# Reshaping a minibinder for an HxlR-type helix-turn-helix protein

A tyrosine stands out from a helix of this target, an HTH hxlR-type domain-containing protein. It offers a binder both an aromatic ring to lean on and a hydroxyl for hydrogen bonding. The same site includes a phenylalanine, several charged side chains and a hydrophobic loop.

Target sequence: MPVRINLPDACGLGLALSVIGGRWKAVILWELHERPLRFGELRRRLQGISEKVLYEQLREMGRDGVVRREVFEEAVLRVEYSLTPAGTALNDAAHVLAQWGLVHARREGLPVAAE

Starting minibinder, 70 residues: GKKYTSKEIGDALMKKFPERFKDYKSIEDYAKSFEEMGIAVYIALDMLIAEGKISEKNADKELKEILAEQ

The two are predicted to dock like this:
């Protein structure tokens, strides 16, 4: 029987991975790190994500305190998403991890996104 | 001016851009992917802007024109 590997509950790494885990959340952090984006702008940058899935990801990231939604009552309702200070810090940590991943891929001959 | 419900706005958007929403039977069907009609209509409008079907700079004017066509 294969053994399922579970992340340790309550450990700092496990807690961080629970926030950015999955296909999209680390990429969303990266896309939001430079400036606030509207929903449609973010969707356009995330090739392959559906509107429903993007909405769900942003909602979860809001509950985790790493993404902020701001509503501006202008001539047309405008909503923007941005990183909170906690989200910015998490993105910085994820960048360090990504650097390790690139070295690992080179060592193991694994494909990287530039292909 | 006139006030429109989220459903009225959503219905108008679907009528104006039928190709964009061809996979959905109604604005209610589209809204099933979101928590409520208001959120769904906001997302629909913002997607149209991102796709260039509504001008970002003139979105309020264009939306008012679309609603007036009803």
């Amino acid at each position: 029987m294969p053994v399922r590997i579970n992340l340790p509950d309550a450990c700092g790494l496990g807690l961080a991975l629970s926030v950015i885990g999955g296909r999209w959340k680390a990429v969303i952090l990266w896309e939001l790190h430079e400036r606030p984006l509207r929903f449609g702008e973010l969707r356009r940058r995330l090739q392959g994500i559906s509107e429903k899935v993007l909405y769900e990801q942003l909602r979860e990231m809001g509950r985790d305190g790493v993404v902020r939604r701001e509503v501006f009552e202008e001539a047309v309702l405008r909503v923007e998403y941005s990183l909170t200070p906690a989200g910015t810090a998490l993105n910085d940590a994820a960048h360090v991890l990504a650097q390790w991943g690139l070295v690992h891929a080179r060592r193991e001959g694994l494909p990287v996104a530039a292909e | 001016g006139k006030k429109y419900t989220s459903k009225e706005i959503g219905d108008a958007l679907m009528k104006k851009f039928p190709e964009r929403f061809k996979d959905y039977k109604s604005i209610e069907d589209y809204a099933k992917s979101f928590e409520e009609m208001g959120i769904a209509v906001y997302i629909a409008l913002d997607m149209l802007i991102a796709e260039g079907k509504i001008s970002e700079k003139n979105a309020d004017k264009e939306l008012k024109e679309i609603l007036a066509e009803q």

Each round applied a pair of edits to the best design so far, called the baseline. All structures and binding changes described here were computed, not measured in the lab.

## 1. Ile39→Leu and Asp46→Ala

With Ile39→Leu and Asp46→Ala applied to the binder's third helix, predicted binding was greatly reduced. Ile39 had rested against target Tyr55, while Asp46 had formed a salt bridge with target Arg38 and hydrogen bonds to the backbone of target Phe39 and Gly40. Alanine's side chain can make none of those polar links, a plausible cause of the drop, but the variant could not be placed reliably on the target.

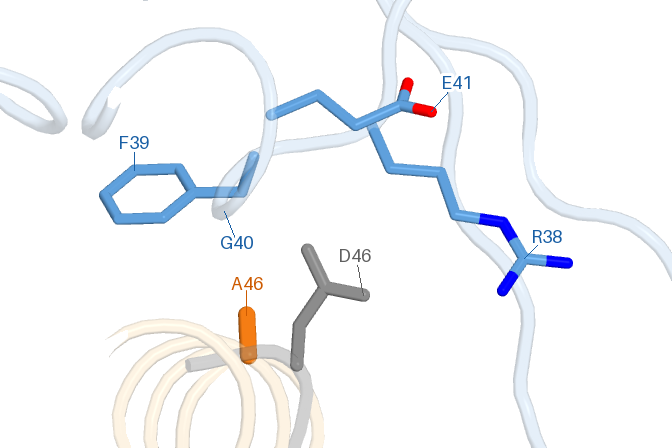
Asp46→Ala beside target Arg38, Phe39, Gly40 and Glu41, with the old side chain gray, the new one orange and target residues blue. Throughout, dashed lines are the polar contacts of just the one model drawn; the text follows the consensus of the predictions, so the two can differ.

## 2. Glu35→Val and Ile43→Met

When Glu35→Val and Ile43→Met were applied, binding was predicted to weaken sharply. Glu35, in a binder loop, had hydrogen-bonded to target Tyr55 and paired with target Arg59. Ile43, in helix 3, had touched the rings of target Phe39 and Tyr55. Valine lacks the charge and methionine is longer and more flexible than isoleucine, so either could have hurt; no trustworthy complex emerged to show how.

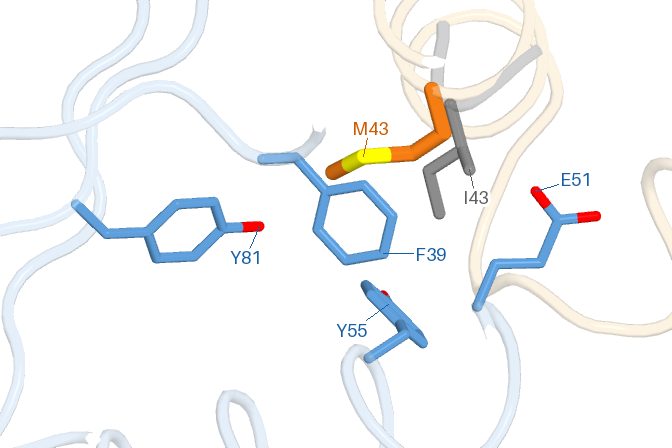
Ile43→Met among target Phe39, Glu51, Tyr55 and Tyr81.

## 3. Glu35→Asn and Asp46→Glu

For the binder carrying Glu35→Asn and Asp46→Glu, the modelled association was less favorable than the baseline's. Glu46 kept the salt bridge to target Arg38 and the hydrogen bond to target Gly40, but lost the one to the backbone of target Phe39. The short, neutral Asn35 let go of target Tyr55 and only grazed target Arg59. Both edits look conservative, yet each cost polar contacts.

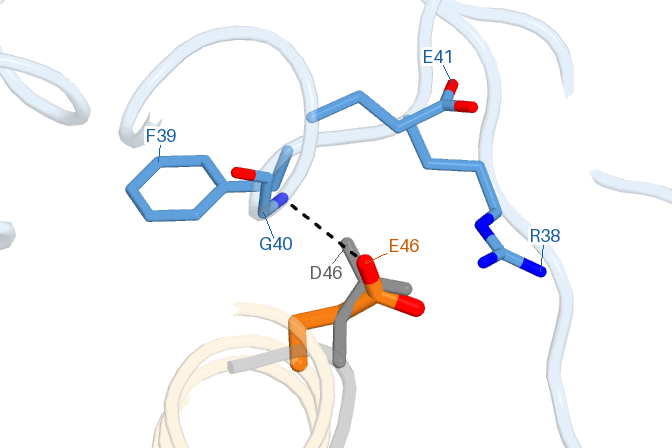
Asp46→Glu next to target Arg38, Phe39, Gly40 and Glu41.

## 4. Ser33→Ala and Tyr42→Pro

The predicted binding of the Ser33→Ala, Tyr42→Pro variant roughly matched the baseline, which stayed in place. In helix 2, Ala33 touched target Lys52 as serine had. In helix 3, Pro42 met target Leu77, giving up tyrosine's contacts with target Phe39 and Val79, including a backbone hydrogen bond.

Binder Glu35 and Ile39 both picked up target Arg69, while Ile39 left target Tyr55 and binder Met47 left target Glu51. The gains and losses may have cancelled.

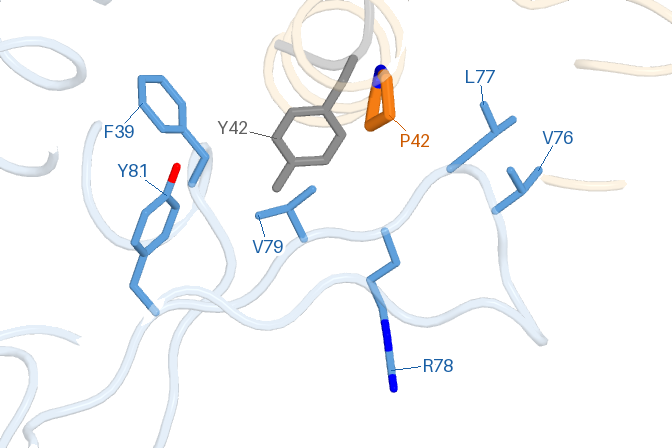
Tyr42→Pro with target Phe39, Leu77, Val79 and Tyr81.

## 5. Arg20→Leu and Ile49→Ser

Making Arg20→Leu and Ile49→Ser sent predicted binding down. Arg20, in a binder loop, had formed a salt bridge with target Glu51, whereas Ile49 in helix 3 had only brushed target Arg38. Neither replacement held a lasting contact, although binder Tyr42 gained one with target Arg78. The missing charge pair seems the likelier cause.

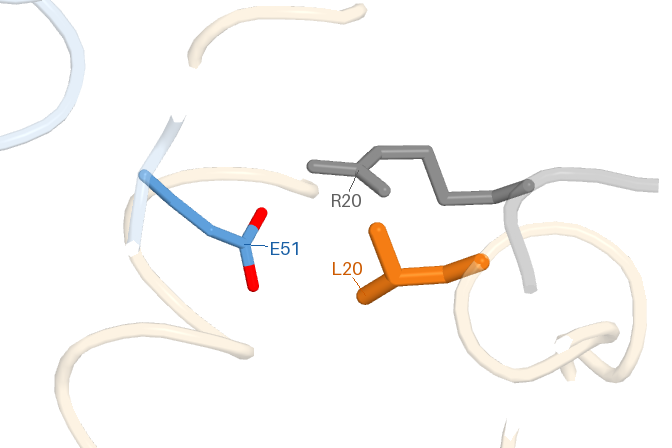
Arg20→Leu shown with target Glu51.

## 6. Tyr30→Thr and Ala59→Leu

In the computed complex, the Tyr30→Thr, Ala59→Leu variant bound far less favorably than the baseline. Tyr30 in helix 2 had lain against target Glu51 and hydrogen-bonded to it, and Ala59 in helix 4 had touched target Val76. Threonine may be too short for the first job and leucine too bulky for the second, though the variant's placement was too uncertain to tell.

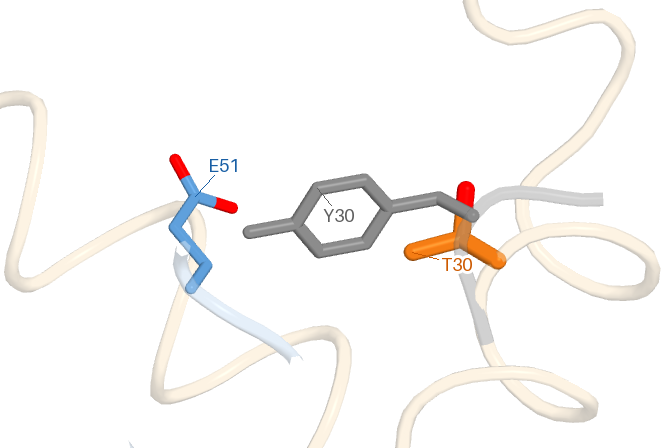
Tyr30→Thr near target Glu51, with the variant superimposed on the earlier design's pose.

## 7. Ser33→Gln and Ile39→Asp

With Ser33→Gln and Ile39→Asp applied, predicted binding was greatly enhanced, and both edits entered the baseline. Gln33 kept the contact with target Lys52. Asp39 still lay against target Tyr55, but added a hydrogen bond to it and a salt bridge to target Arg69. A carboxylate can satisfy both neighbors as isoleucine cannot, which makes it the likelier contributor, though it was not tested alone.

Elsewhere, binder Val41 reached target Leu77, and binder Tyr42 hydrogen-bonded to target Arg69. Binder Glu35 traded its hydrogen bond to Tyr55 for one made through its backbone, and lost its salt bridge with target Arg59.

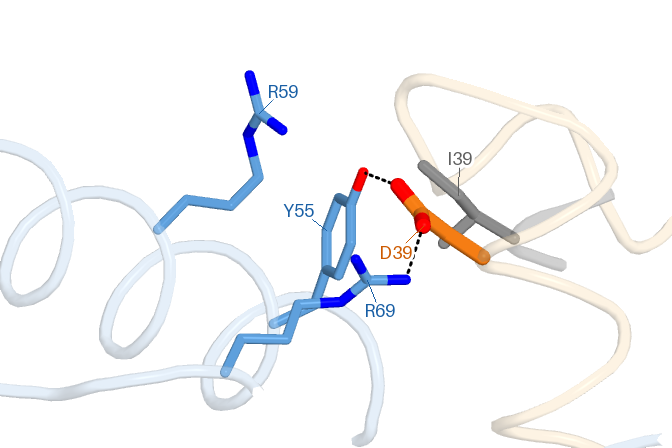
Ile39→Asp alongside target Tyr55, Arg59 and Arg69.

## 8. Ile43→Tyr and Glu56→Asp

When Ile43→Tyr and Glu56→Asp were applied, the computed hold on the target weakened greatly. Tyr43 stayed against target Phe39 and Tyr55 and added hydrogen bonds to target Arg69 and Tyr81. Asp56, in a binder loop, gained a salt bridge with target Arg38.

However, binder Phe34, Asp39 and Val41 lost their packing against target Glu51, Tyr55 and Leu77, respectively. The larger ring may have unsettled its surroundings, but the contacts do not clearly explain so large a drop.

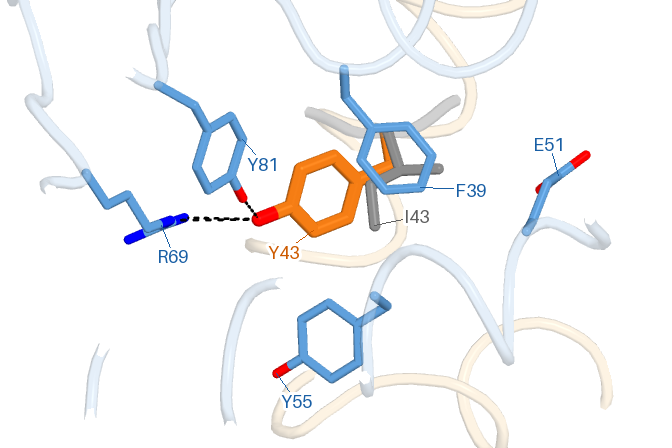
Ile43→Tyr among target Phe39, Tyr55, Arg69 and Tyr81.

## 9. Arg20→Lys and Tyr42→Thr

For the binder carrying Arg20→Lys and Tyr42→Thr, the predicted association was favored over the baseline, and both edits were carried forward. Lys20 preserved the salt bridge with target Glu51. Tyr42 had spread across target Arg69, Leu77, Val79 and Tyr81, while Thr42 touched only Val79. Binder Val41 and Leu63 also left target Leu77. These losses do not explain an improvement, although a smaller side chain might let helix 3 settle more comfortably.

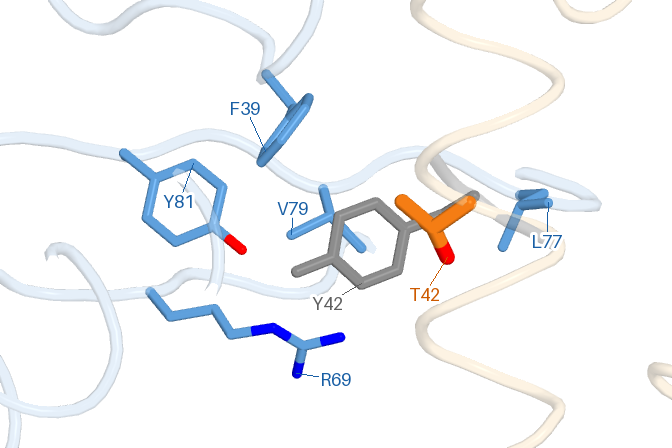
Tyr42→Thr with target Arg69, Leu77, Val79 and Tyr81.

## 10. Ile43→Thr and Lys64→Arg

Making Ile43→Thr and Lys64→Arg drove predicted binding steeply down and left no dependable model of the complex. Threonine is branched like isoleucine but smaller and more polar, probably a poorer partner for the rings of target Phe39 and Tyr55. Lys64 in helix 4 had leaned on target Val76, so its replacement may also have mattered.

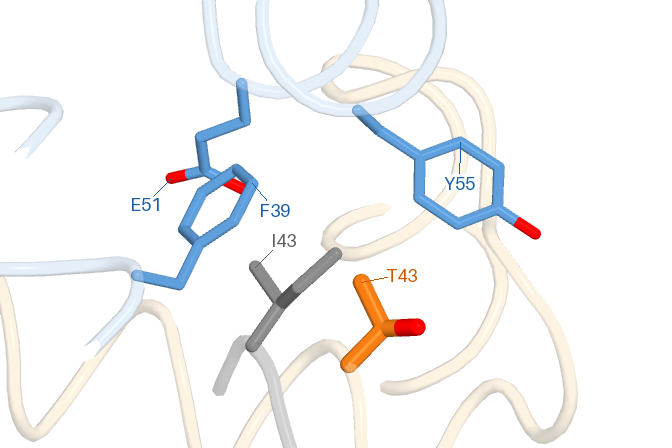
Ile43→Thr near target Phe39, Glu51 and Tyr55, overlaid on the earlier design's pose.

## 11. Glu35→Asp and Ile49→Thr

In the modelled complex, the Glu35→Asp, Ile49→Thr variant bound much less favorably than the baseline. By this stage Glu35 had regained its salt bridge with target Arg59. Asp35 kept that bridge and hydrogen-bonded to target Tyr55, but no longer lay against the arginine.

Thr49 lost isoleucine's packing with target Arg38. Binder Ile9 came away from target Val76 and Leu77, and binder Leu45 from Leu77 too. This suggests that keeping the charge pair could not make up for looser packing.

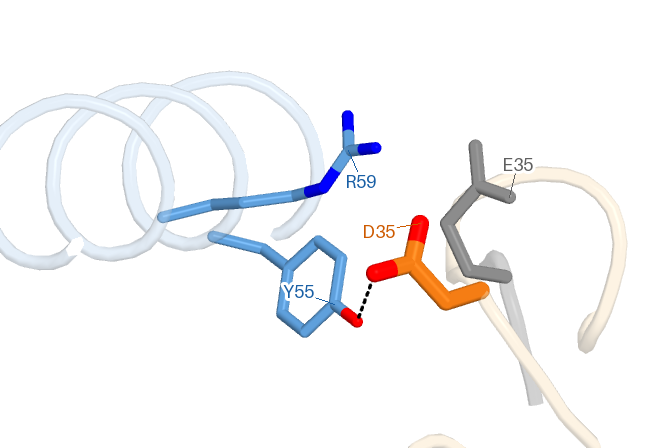
Glu35→Asp beside target Tyr55 and Arg59.

## 12. Ile43→Gln and Asp60→Gly

With Ile43→Gln and Asp60→Gly applied, expected binding was severely reduced, and the binder's position became uncertain. Glutamine brought a polar amide to a position that had faced the aromatic target residues Phe39 and Tyr55. Glycine removed the side chain of Asp60, a residue that had touched target Ala75 and hydrogen-bonded to the backbone of target Val76. It may also have loosened helix 4.

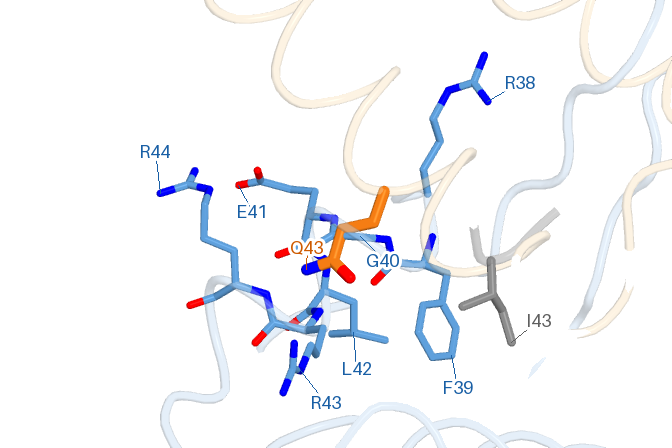
Ile43→Gln overlaid on the earlier design's pose, with target residues Arg38 through Arg44.

## 13. Met47→Gln and Asp60→Glu

When Met47→Gln and Asp60→Glu were applied, binding was predicted to become far weaker. Met47 in helix 3 had spanned target Phe39, Arg43 and Glu51, while the more polar glutamine kept only Glu51. Glu60 touched target Val76 but lacked aspartate's hydrogen bond to its backbone, perhaps because the longer side chain overshot. Binder Ile9 and Lys64 also lost target Val76, and binder Ile49 lost target Arg38.

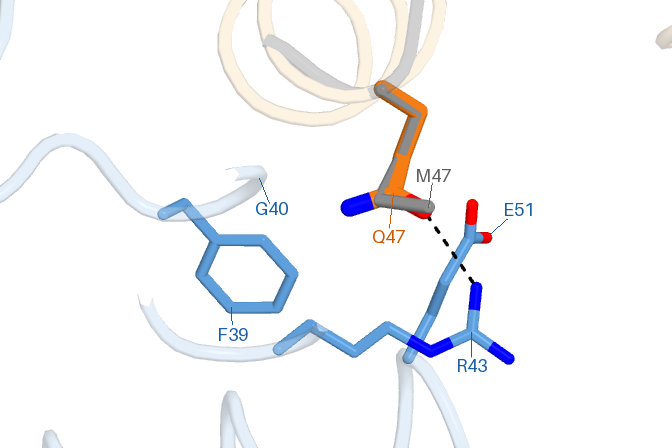
Met47→Gln among target Phe39, Gly40, Arg43 and Glu51.

## 14. Glu35→Asp and Asp39→Ile

For the binder carrying Glu35→Asp and Asp39→Ile, the computed association was strongly disfavored relative to the baseline. Asp35 still engaged target Tyr55 and Arg59, though without the backbone hydrogen bond. The restored Ile39 touched Tyr55 but could neither hydrogen-bond to it nor pair with target Arg69. That fits the reading of round 7, although Asp35 also appeared in round 11 and may share the blame.

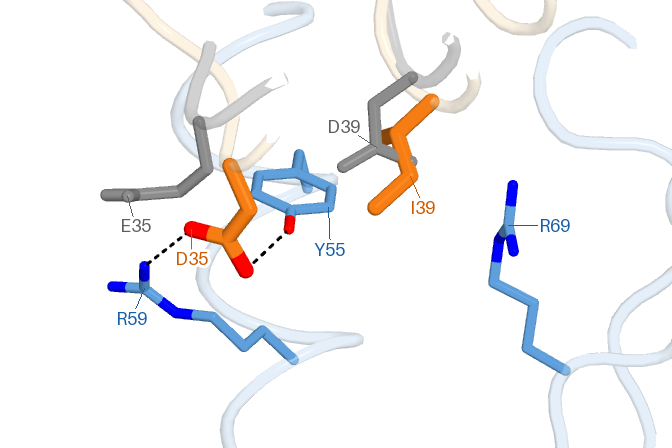
Glu35→Asp and Asp39→Ile with target Tyr55, Arg59 and Arg69.

## 15. Asp46→Phe and Ala50→Leu

The predicted binding of the Asp46→Phe, Ala50→Leu variant fell far short of the baseline, with no convincing bound arrangement. Phenylalanine cannot reproduce aspartate's polar links to target Arg38 and the Phe39 backbone. One turn along helix 3, Ala50 had sat against target Gly40, a close approach that may leave little room for leucine.

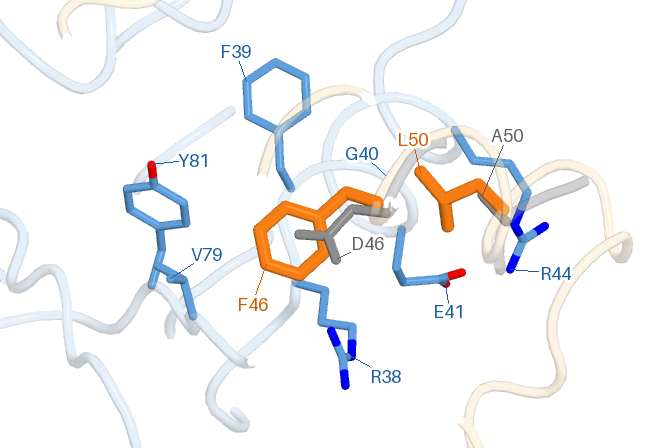
Asp46→Phe and Ala50→Leu near target Arg38, Phe39, Gly40 and Arg44, superimposed on the earlier design's pose.

## 16. Asp39→Thr and Asp46→Leu

Making Asp39→Thr and Asp46→Leu cut predicted binding drastically, and the variant could not be positioned with any certainty. The edits removed two negative charges from helix 3, the partners of target Arg69 and Arg38. Leucine resembles aspartate in shape, which hints that shape alone is not enough here, though the two edits cannot be separated.

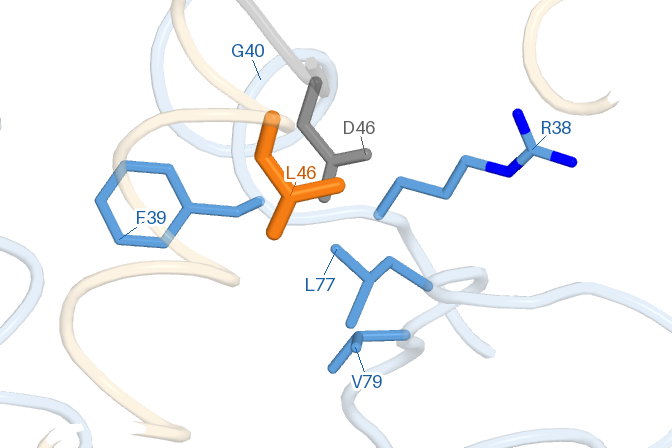
Asp46→Leu beside target Arg38, Phe39 and Gly40.

## 17. Thr42→Phe and Asp60→Glu

In the predicted complex, the Thr42→Phe, Asp60→Glu variant bound far less favorably than the baseline. Phe42 touched only target Val79, as threonine had, so its bulk brought no new partner. Glu60 shifted to target Leu77 and again missed the hydrogen bond to the backbone of target Val76. Binder Ile9 and Leu63 lost Val76, and binder Ile49 lost target Arg38. The resemblance to round 13 casts suspicion on Glu60 without clearing Phe42.

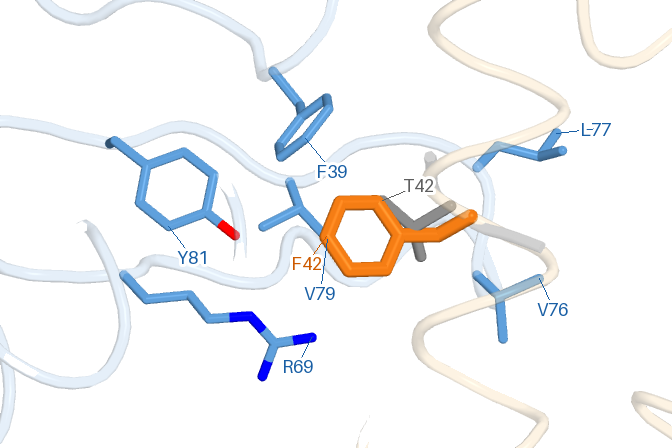
Thr42→Phe among target Phe39, Leu77, Val79 and Tyr81.

## 18. Gln33→Glu and Leu63→Phe

With Gln33→Glu and Leu63→Phe applied, modelled binding was greatly reduced. Gln33 had been only skimming target Lys52, and Glu33 formed no salt bridge there despite its complementary charge. In helix 4, Leu63 had rested on target Val76, whereas Phe63 met target Leu77.

Binder Ile9 lost target Val76, binder Ile49 lost target Arg38, and binder Glu56 came near the like-charged target Glu41. The larger ring may have nudged the binder out of position.

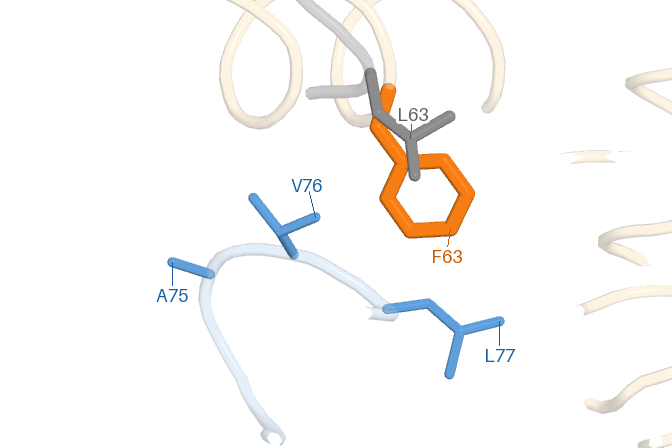
Leu63→Phe beside target Ala75, Val76 and Leu77.

## The best design

The best design came from round 9 and was predicted to bind far better than the start. It carried Arg20→Lys, Ser33→Gln, Ile39→Asp and Tyr42→Thr.

Final sequence: GKKYTSKEIGDALMKKFPEKFKDYKSIEDYAKQFEEMGDAVTIALDMLIAEGKISEKNADKELKEILAEQ

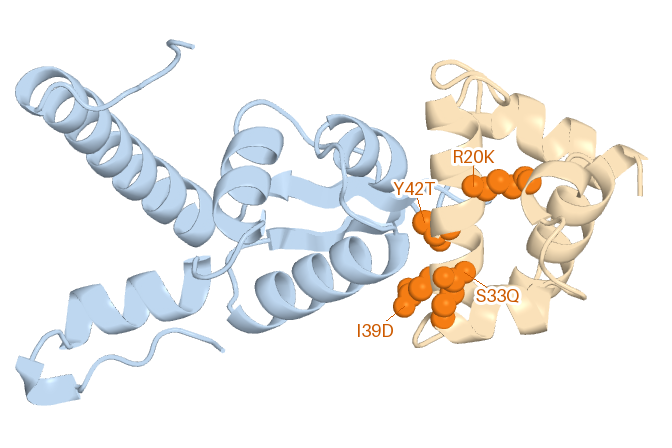
The whole final complex, with the target pale blue, the binder pale orange and side chains that differ from the start as orange spheres.

## What this target wants from a binder

Because the edits came in pairs, preferences at single positions are inferences. The predictions favor a helix 3 that combines acidic and hydrophobic side chains. Binder Asp39 meets target Tyr55 and Arg69, and binder Asp46 meets target Arg38 and the adjoining backbone. Binder Ile43 and Met47 cover target Phe39, with Ile43 also reaching Tyr55. Compact Thr42 and Ala50 and hydrophobic Ile49 complete that side of the binder.

Around this helix, the predictions favor binder Glu35 against target Tyr55 and Arg59, and a positive residue at binder position 20 joining Tyr30 at target Glu51. The target's Ala75–Leu77 loop is best served by binder Asp60 hydrogen-bonding to its backbone, with binder Ile9, Leu45, Leu63 and Lys64 packed around it.

The predictions argue against removing the binder's charges at 20, 35, 39 or 46, replacing Ile43, making 47 or 49 polar, or adding bulk at 50 or 63. Length appears to matter alongside charge: every variant that exchanged aspartate and glutamate at binder position 35, 46 or 60 was predicted to bind less well.